# Designing a nanobody against a DUF5678 protein

The target is a DUF5678 domain-containing protein from Chloroflexota, possibly just one domain of it.

Target sequence: MGIVLKEPTLVWQIEQLASQSTRPVEQVLEMAVRTYLDERECDAIHIETEAFWAMHDELLSKFTGQYVAMFHGDVIDYGPDASILEQRVRERLGLLPVLIAPVEPGPRRDLRWRGGRIEAAR

Starting nanobody: QVKLEESGGGSVQAGGSLRLSCAASGHTADYPYMGWFRQVPGKEREGVARINLIMDRAWYADSVRDRFTISQDNAKNTVYLQMNSLKLEDTAIYYCTLMPSGDWRYNPPNNVWGQGTQVTVSS

A model of the two together, with the target as the first chain:
């Protein structure tokens, strides 16, 4: 079963963009969908990141030296190995965005991973 | 195999209290949440209270906030729902559940459900 675009103005606009950039319509559509999915993932990880830092003191008291998995503003799993934690969470949640972050002392810092994994500083 | 054992239901006069219990056994590691939904016959199940077992953090439906308290005993894999100041509208079948997600709108097929416990509030 395929997906069909039915909005005529949208179809026309995509066709114009494809012509303007000398690209197949399918490529323009794939780029647009990929961009949308990336933006949704980034938005979700931003929400989880804010939740992580909002509860950071509590996380330190419970999980220092471990990783936590954040989903919908809450801790849903944790463990000492980020890769094992990520695998376990992916089996449960599939493609849904999850933030995996190390619980370490120190001030708020940028978390560099997207899609559920944070590389440890150092 | 995961099992839920519910207890504590019954009849009470309005303004009274009841305490529900739900004990989980088996492989529970995939379920960070436990809680209760309730159902009046002919209506959809509605969420009542849930607790994140990892963070010990509770959430409540607006209709029960300040009257109900959910808590856990980690050693026994058991959660409790203390229901105070009960109203006629609290009459329902209360279902304990294990949940992989805390989102009430995600009614996933993967929740584990108890058999249900009748709570009846009379005037």
């Amino acid at each position: 079963m395929g997906i069909v675009l039915k909005e005529p103005t949208l179809v026309w606009q995509i066709e114009q963009l494809a012509s303007q950039s000398t690209r197949p319509v399918e490529q323009v559509l794939e780029m647009a969908v990929r961009t949308y999915l990336d933006e949704r993932e980034c938005d979700a990880i931003h929400i989880e990141t804010e939740a992580f830092w909002a509860m950071h003191d509590e996380l330190l008291s419970k999980f220092t030296g471990q990783y936590v998995a954040m989903f919908h503003g809450d801790v849903i799993d944790y463990g000492p190995d980020a890769s094992i934690l990520e695998q376990r969470v992916r089996e449960r949640l599939g493609l849904l965005p999850v933030l995996i972050a190390p619980v370490e002392p120190g001030p708020r810092r940028d978390l560099r991973w997207r899609g559920g994994r944070i590389e440890a500083a150092r | 195999q995961v099992k839920l054992e519910e207890s504590g239901g019954g009849s009470v006069q309005a303004g009274g209290s009841l305490r529900l219990s739900c004990a989980a056994s088996g492989h529970t590691a995939d379920y960070p949440y436990m809680g209760w939904f309730r159902q009046v016959p002919g209506k959809e199940r509605e969420g009542v209270a849930r607790i994140n077992l990892i963070m010990d953090r509770a959430w409540y439906a607006d209709s029960v906030r300040d009257r109900f308290t959910i808590s856990q005993d980690n050693a026994k894999n058991t959660v409790y729902l203390q229901m105070n100041s009960l109203k006629l509208e609290d009459t329902a079948i209360y279902y304990c559940t294990l949940m992989p997600s805390g989102d009430w709108r995600y009614n996933p097929p993967n929740n584990v459900w108890g058999q249900g416990t009748q709570v009846t509030v009379s005037s």

The target site combines strand residues F71 and D74 to Y78, helical residues M55, E58, L59, K62, F63, R92 and L93, and loop residues H72 and L96. Numbering is sequential along each chain and follows no antibody scheme.

All structures and outcomes here are computed, not measured, and real binding may differ. Each variant is made from the running best, initially the starting nanobody, and compared with it. Substitutions are always in the binder.

## 1. Y106N

Binder Y106, in CDR3, only grazes target L96. What does Y106N do?

Prediction: The rank is essentially unchanged, and Y106 stays. Asparagine makes no lasting contact, suggesting that the tyrosine contributes little.

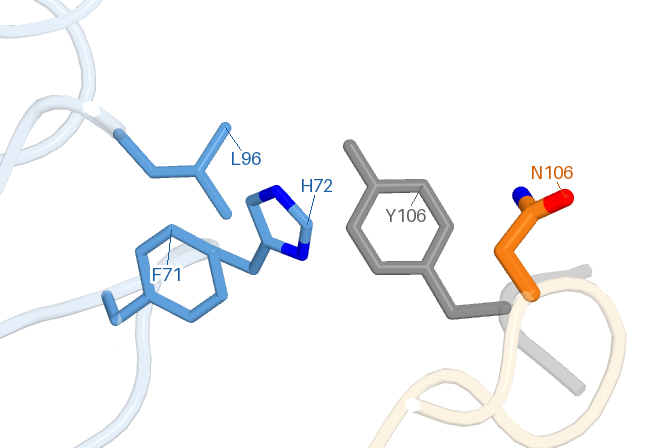
Y106N near target F71, H72 and L96, with the old side chain gray, the new one orange and target residues blue. Throughout, dashed lines are the polar contacts of just the one model drawn; the text follows the consensus of the predictions, so the two can differ.

## 2. I54V + R57Y

In CDR2, I54 rests against target F63, V75, I76 and Y78, while R57 forms a salt bridge with target E58. How does I54V + R57Y fare?

Prediction: It ranks far lower and is dropped. The nanobody has no reliable placement. Shortening a hydrophobic side chain or removing a charge pair could each explain this.

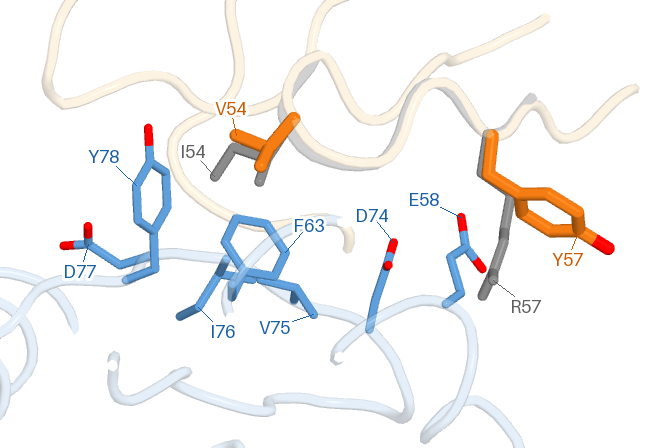
I54V + R57Y overlaid on the earlier pose, near target E58, F63, V75, I76 and Y78.

## 3. I54L + Y106L

Binder I54 sits in the target's hydrophobic patch around F63, and Y106 brushes target L96. What follows from I54L + Y106L?

Prediction: The pair is predicted to weaken binding greatly and is not kept. No dependable complex emerges. Leucine matches isoleucine in size but branches differently, so shape may matter at 54, though Y106L could also be responsible.

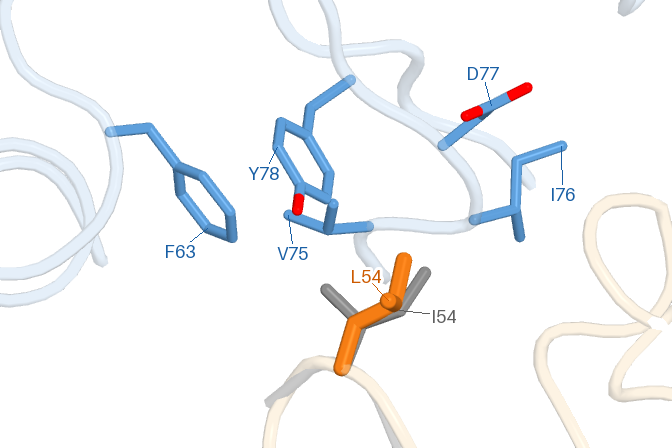
I54L beside target F63, V75, I76 and Y78.

## 4. D30E + N52D

In CDR1, D30 lies against target R92. In CDR2, N52 hydrogen-bonds to target D74 and the V75 backbone. What is the effect of D30E + N52D?

Prediction: The variant is far inferior by the score and is discarded. Its binding geometry is uncertain. Aspartate at 52 lacks the amide donor and may repel target D74, but the longer E30 is not tested separately.

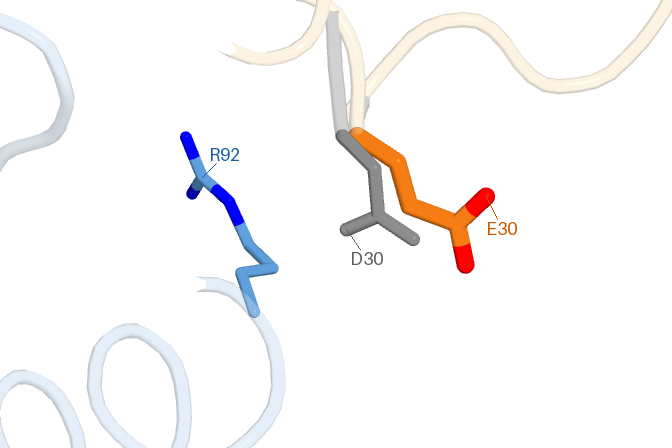
D30E overlaid on the earlier pose, beside target R92.

## 5. I54Y + W59Y

Binder I54 contacts the hydrophobic patch, whereas W59, also in CDR2, has no consistent partner. How does I54Y + W59Y compare?

Prediction: It is expected to hurt badly, so the running best stands. The binder finds no convincing position. A bulky tyrosine may crowd the patch, although an effect of W59Y cannot be excluded.

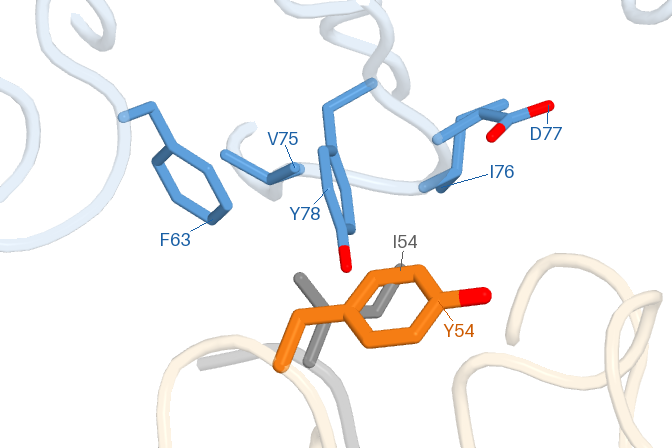
I54Y beside target F63, V75, I76 and Y78.

## 6. D103N

In CDR3, D103 leans on target H72. What happens when D103N swaps the acid for an amide?

Prediction: The variant ranks lower and is set aside. Its placement becomes uncertain. The charge may help in this version of the loop, but the contacts do not establish why.

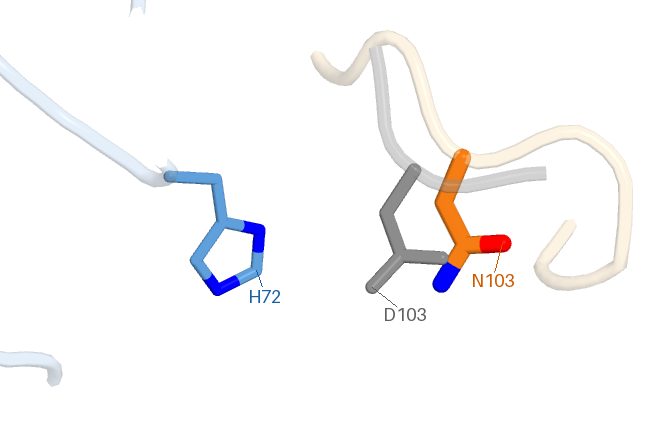
D103N next to target H72.

## 7. Y31F + N107G

Neither Y31 in CDR1 nor N107 in CDR3 steadily touches the target. What does Y31F + N107G do?

Prediction: It ranks about level and is not adopted. Neither new residue engages the target, which probably explains the tolerance.

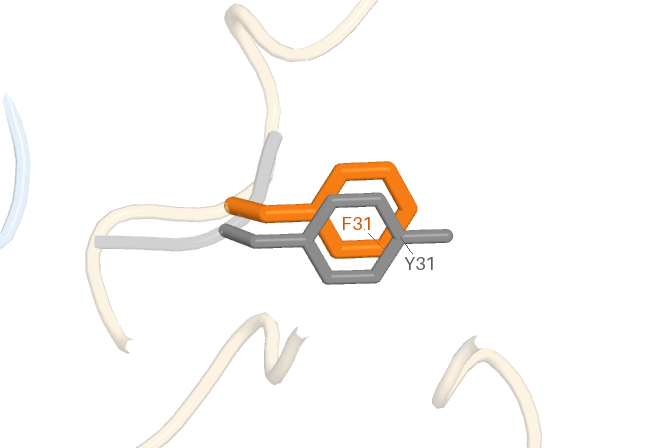
Y31F, with no target residue close enough to draw.

## 8. Y33F + N52Y

In CDR1, Y33 hydrogen-bonds to target D74 and touches I76. Binder N52 bonds to target D74 and the V75 backbone. How does Y33F + N52Y fare?

Prediction: Binding is predicted to weaken sharply, and the pair is dropped. No trustworthy arrangement is found. Both substitutions alter hydrogen-bonding groups, and a large ring may fit poorly at 52, but this variant cannot separate their effects.

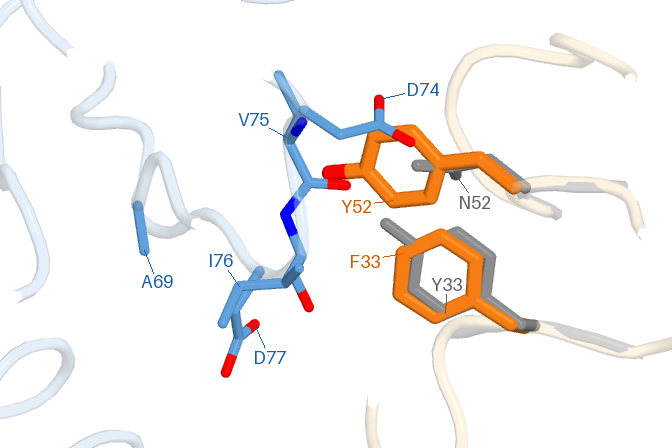
Y33F + N52Y overlaid on the earlier pose, near target D74, V75 and I76.

## 9. R57V

Binder R57 pairs with the negative charge of target E58. What does R57V do on its own?

Prediction: It ranks far lower, so arginine stays. The complex cannot be modelled with confidence. Short, neutral valine cannot form the salt bridge, which suggests that this link matters and fits the result for variant 2.

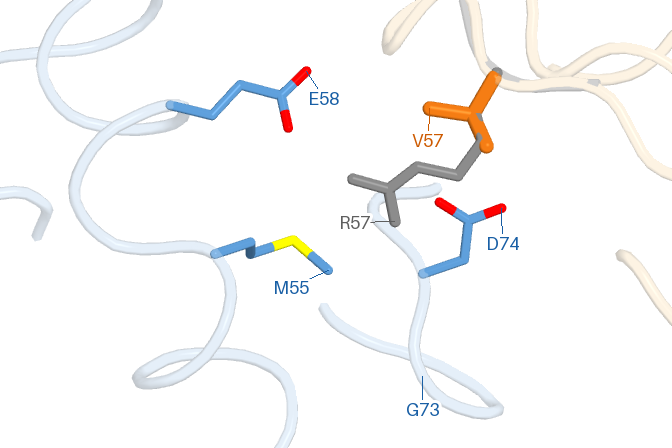
R57V overlaid on the earlier pose, near target M55, E58 and D74.

## 10. Y106F + N110L

In CDR3, Y106 skims target L96 and N110 has no regular contact. What comes of Y106F + N110L?

Prediction: The variant ranks higher and becomes the running best. F106 nestles against target F71, H72 and L96, while L110 makes no steady contact. Binder S101 gains a hydrogen bond to target H72 and binder M55 now packs against target K62, but binder Y33 loses its hold on target D74 and I76. Removing the hydroxyl may let the ring at 106 settle onto a largely nonpolar surface, though N110L may contribute too.

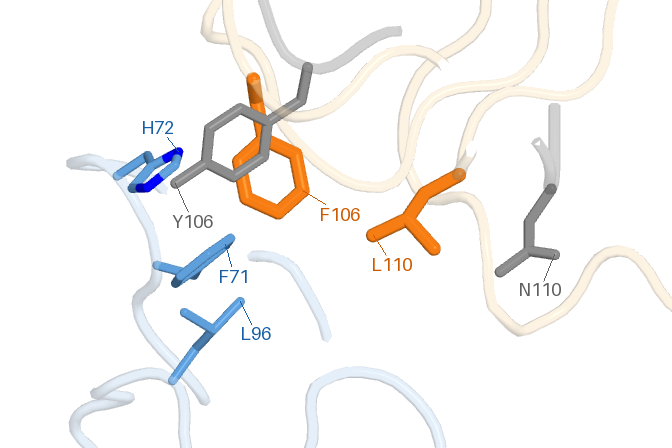
Y106F + N110L with target F71, H72 and L96.

## 11. I54W + F106M

Binder I54 occupies the target's F63 patch, and F106 meets target F71, H72 and L96. How does I54W + F106M compare?

Prediction: It is far inferior by the score and is not retained. No clear binding mode remains. Tryptophan may be too large at 54, methionine may be a poor replacement for the flat ring at 106, or both.

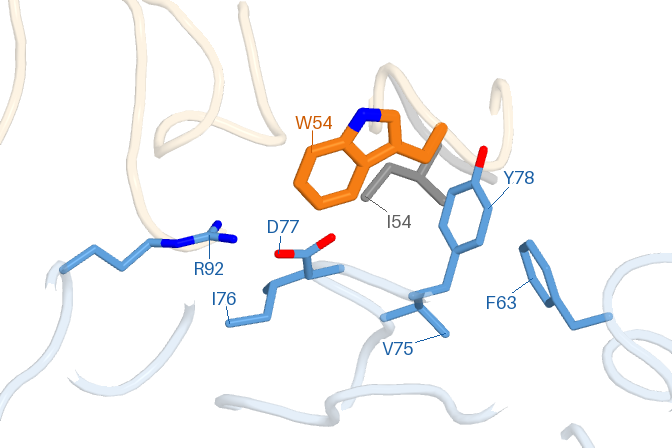
I54W overlaid on the earlier pose, near target F63, V75, I76, Y78 and R92.

## 12. Y33F

Binder Y33 now makes only glancing contact with target D74 and I76. What does Y33F do alone?

Prediction: It is expected to help and joins the running best. F33 rests against target D74. With its hydrogen bond already gone, the hydroxyl may have become a burden. This also points toward N52Y as the problem in variant 8, although the background differs.

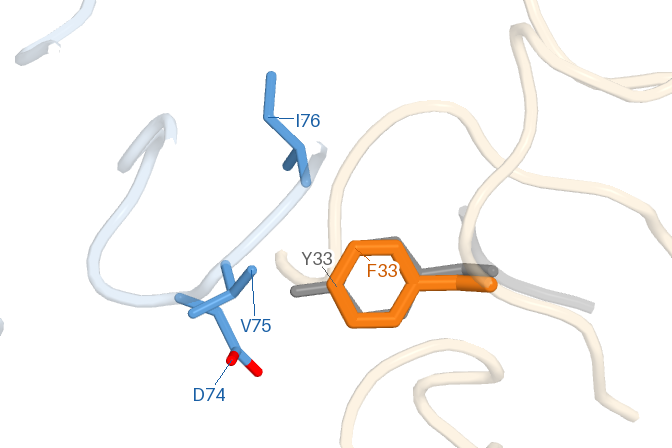
Y33F beside target D74, V75 and I76.

## 13. D103N + R105D

Binder D103 touches target H72, while R105, also in CDR3, has no stable partner. What is the effect of D103N + R105D?

Prediction: The rank hardly moves, and neither substitution is kept. N103 still touches target H72, and D105 makes no lasting contact. Given variant 6, the cost of D103N seems to depend on the surrounding sequence.

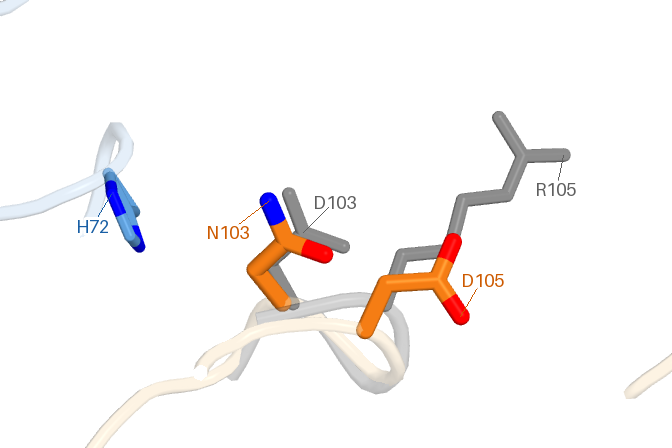
D103N + R105D with target H72.

## 14. P100L + R105D

In CDR3, P100 just reaches target I76, and R105 does not engage the target. How does P100L + R105D fare?

Prediction: The pair is predicted to strengthen binding, and both are carried forward. L100 packs against target L93, while D105 remains without a partner. The new hydrophobic contact is a plausible cause, but altered loop flexibility or the charge reversal could also count.

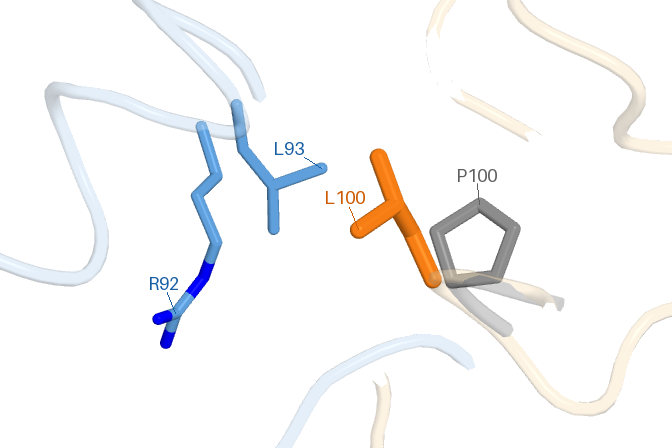
P100L beside target R92 and L93.

## 15. M55E

Binder M55, in CDR2, lies among target E58, L59, K62, F63 and V75. What does M55E do?

Prediction: It ranks far lower, so methionine stays. E55 still touches target V75 and forms backbone-mediated hydrogen bonds with V75 and K62, but sits near the target's acidic E58 and D74. Binder N52 also loses its bond to D74. Repulsion and lost packing probably outweigh the new bonds.

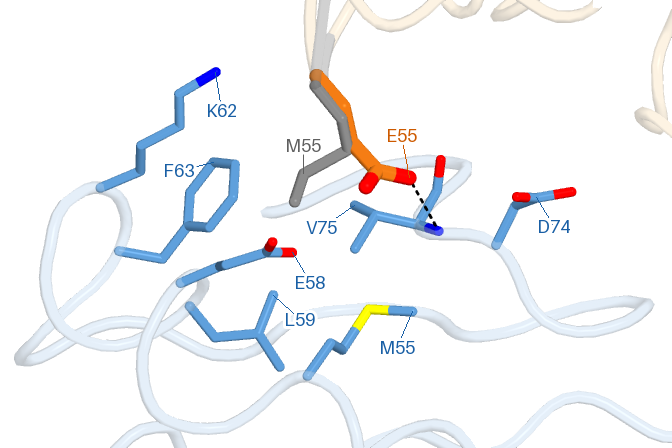
Binder M55E among target E58, L59, K62, F63, D74 and V75.

## What this target wants

The overall best is variant 14, carrying Y33F + P100L + R105D + Y106F + N110L. It ranks far above the start, and its interface is predicted with confidence.

Final nanobody: QVKLEESGGGSVQAGGSLRLSCAASGHTADYPFMGWFRQVPGKEREGVARINLIMDRAWYADSVRDRFTISQDNAKNTVYLQMNSLKLEDTAIYYCTLMLSGDWDFNPPLNVWGQGTQVTVSS

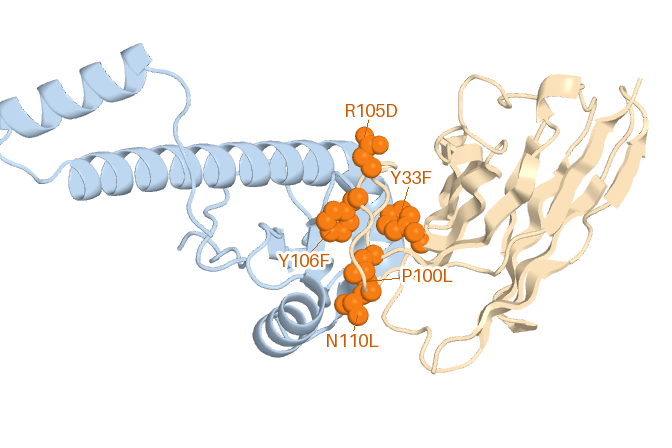
The final complex, with the target pale blue, the binder pale orange and side chains that differ from the start as orange spheres.

The predictions favor preserving the CDR2 contacts. Binder N52 supplies an amide for target D74 and the V75 backbone, binder I54 and M55 cover the hydrophobic surface around target F63 and V75, and binder R57 offers a positive charge to target E58 and D74.

Around this core, they favor mostly nonpolar side chains: F33 against target D74, P32 on target I76, L100 on target L93, F106 across target F71, H72, L93 and L96, and L110, which touches target R92 in the final model. Binder D30 adds a salt bridge to target R92, while binder S101 and D103 meet target H72.

They disfavor an acid at binder position 55 and loss of arginine at 57. Replacing binder N52 or I54 also looks risky, although those substitutions are only seen paired with others.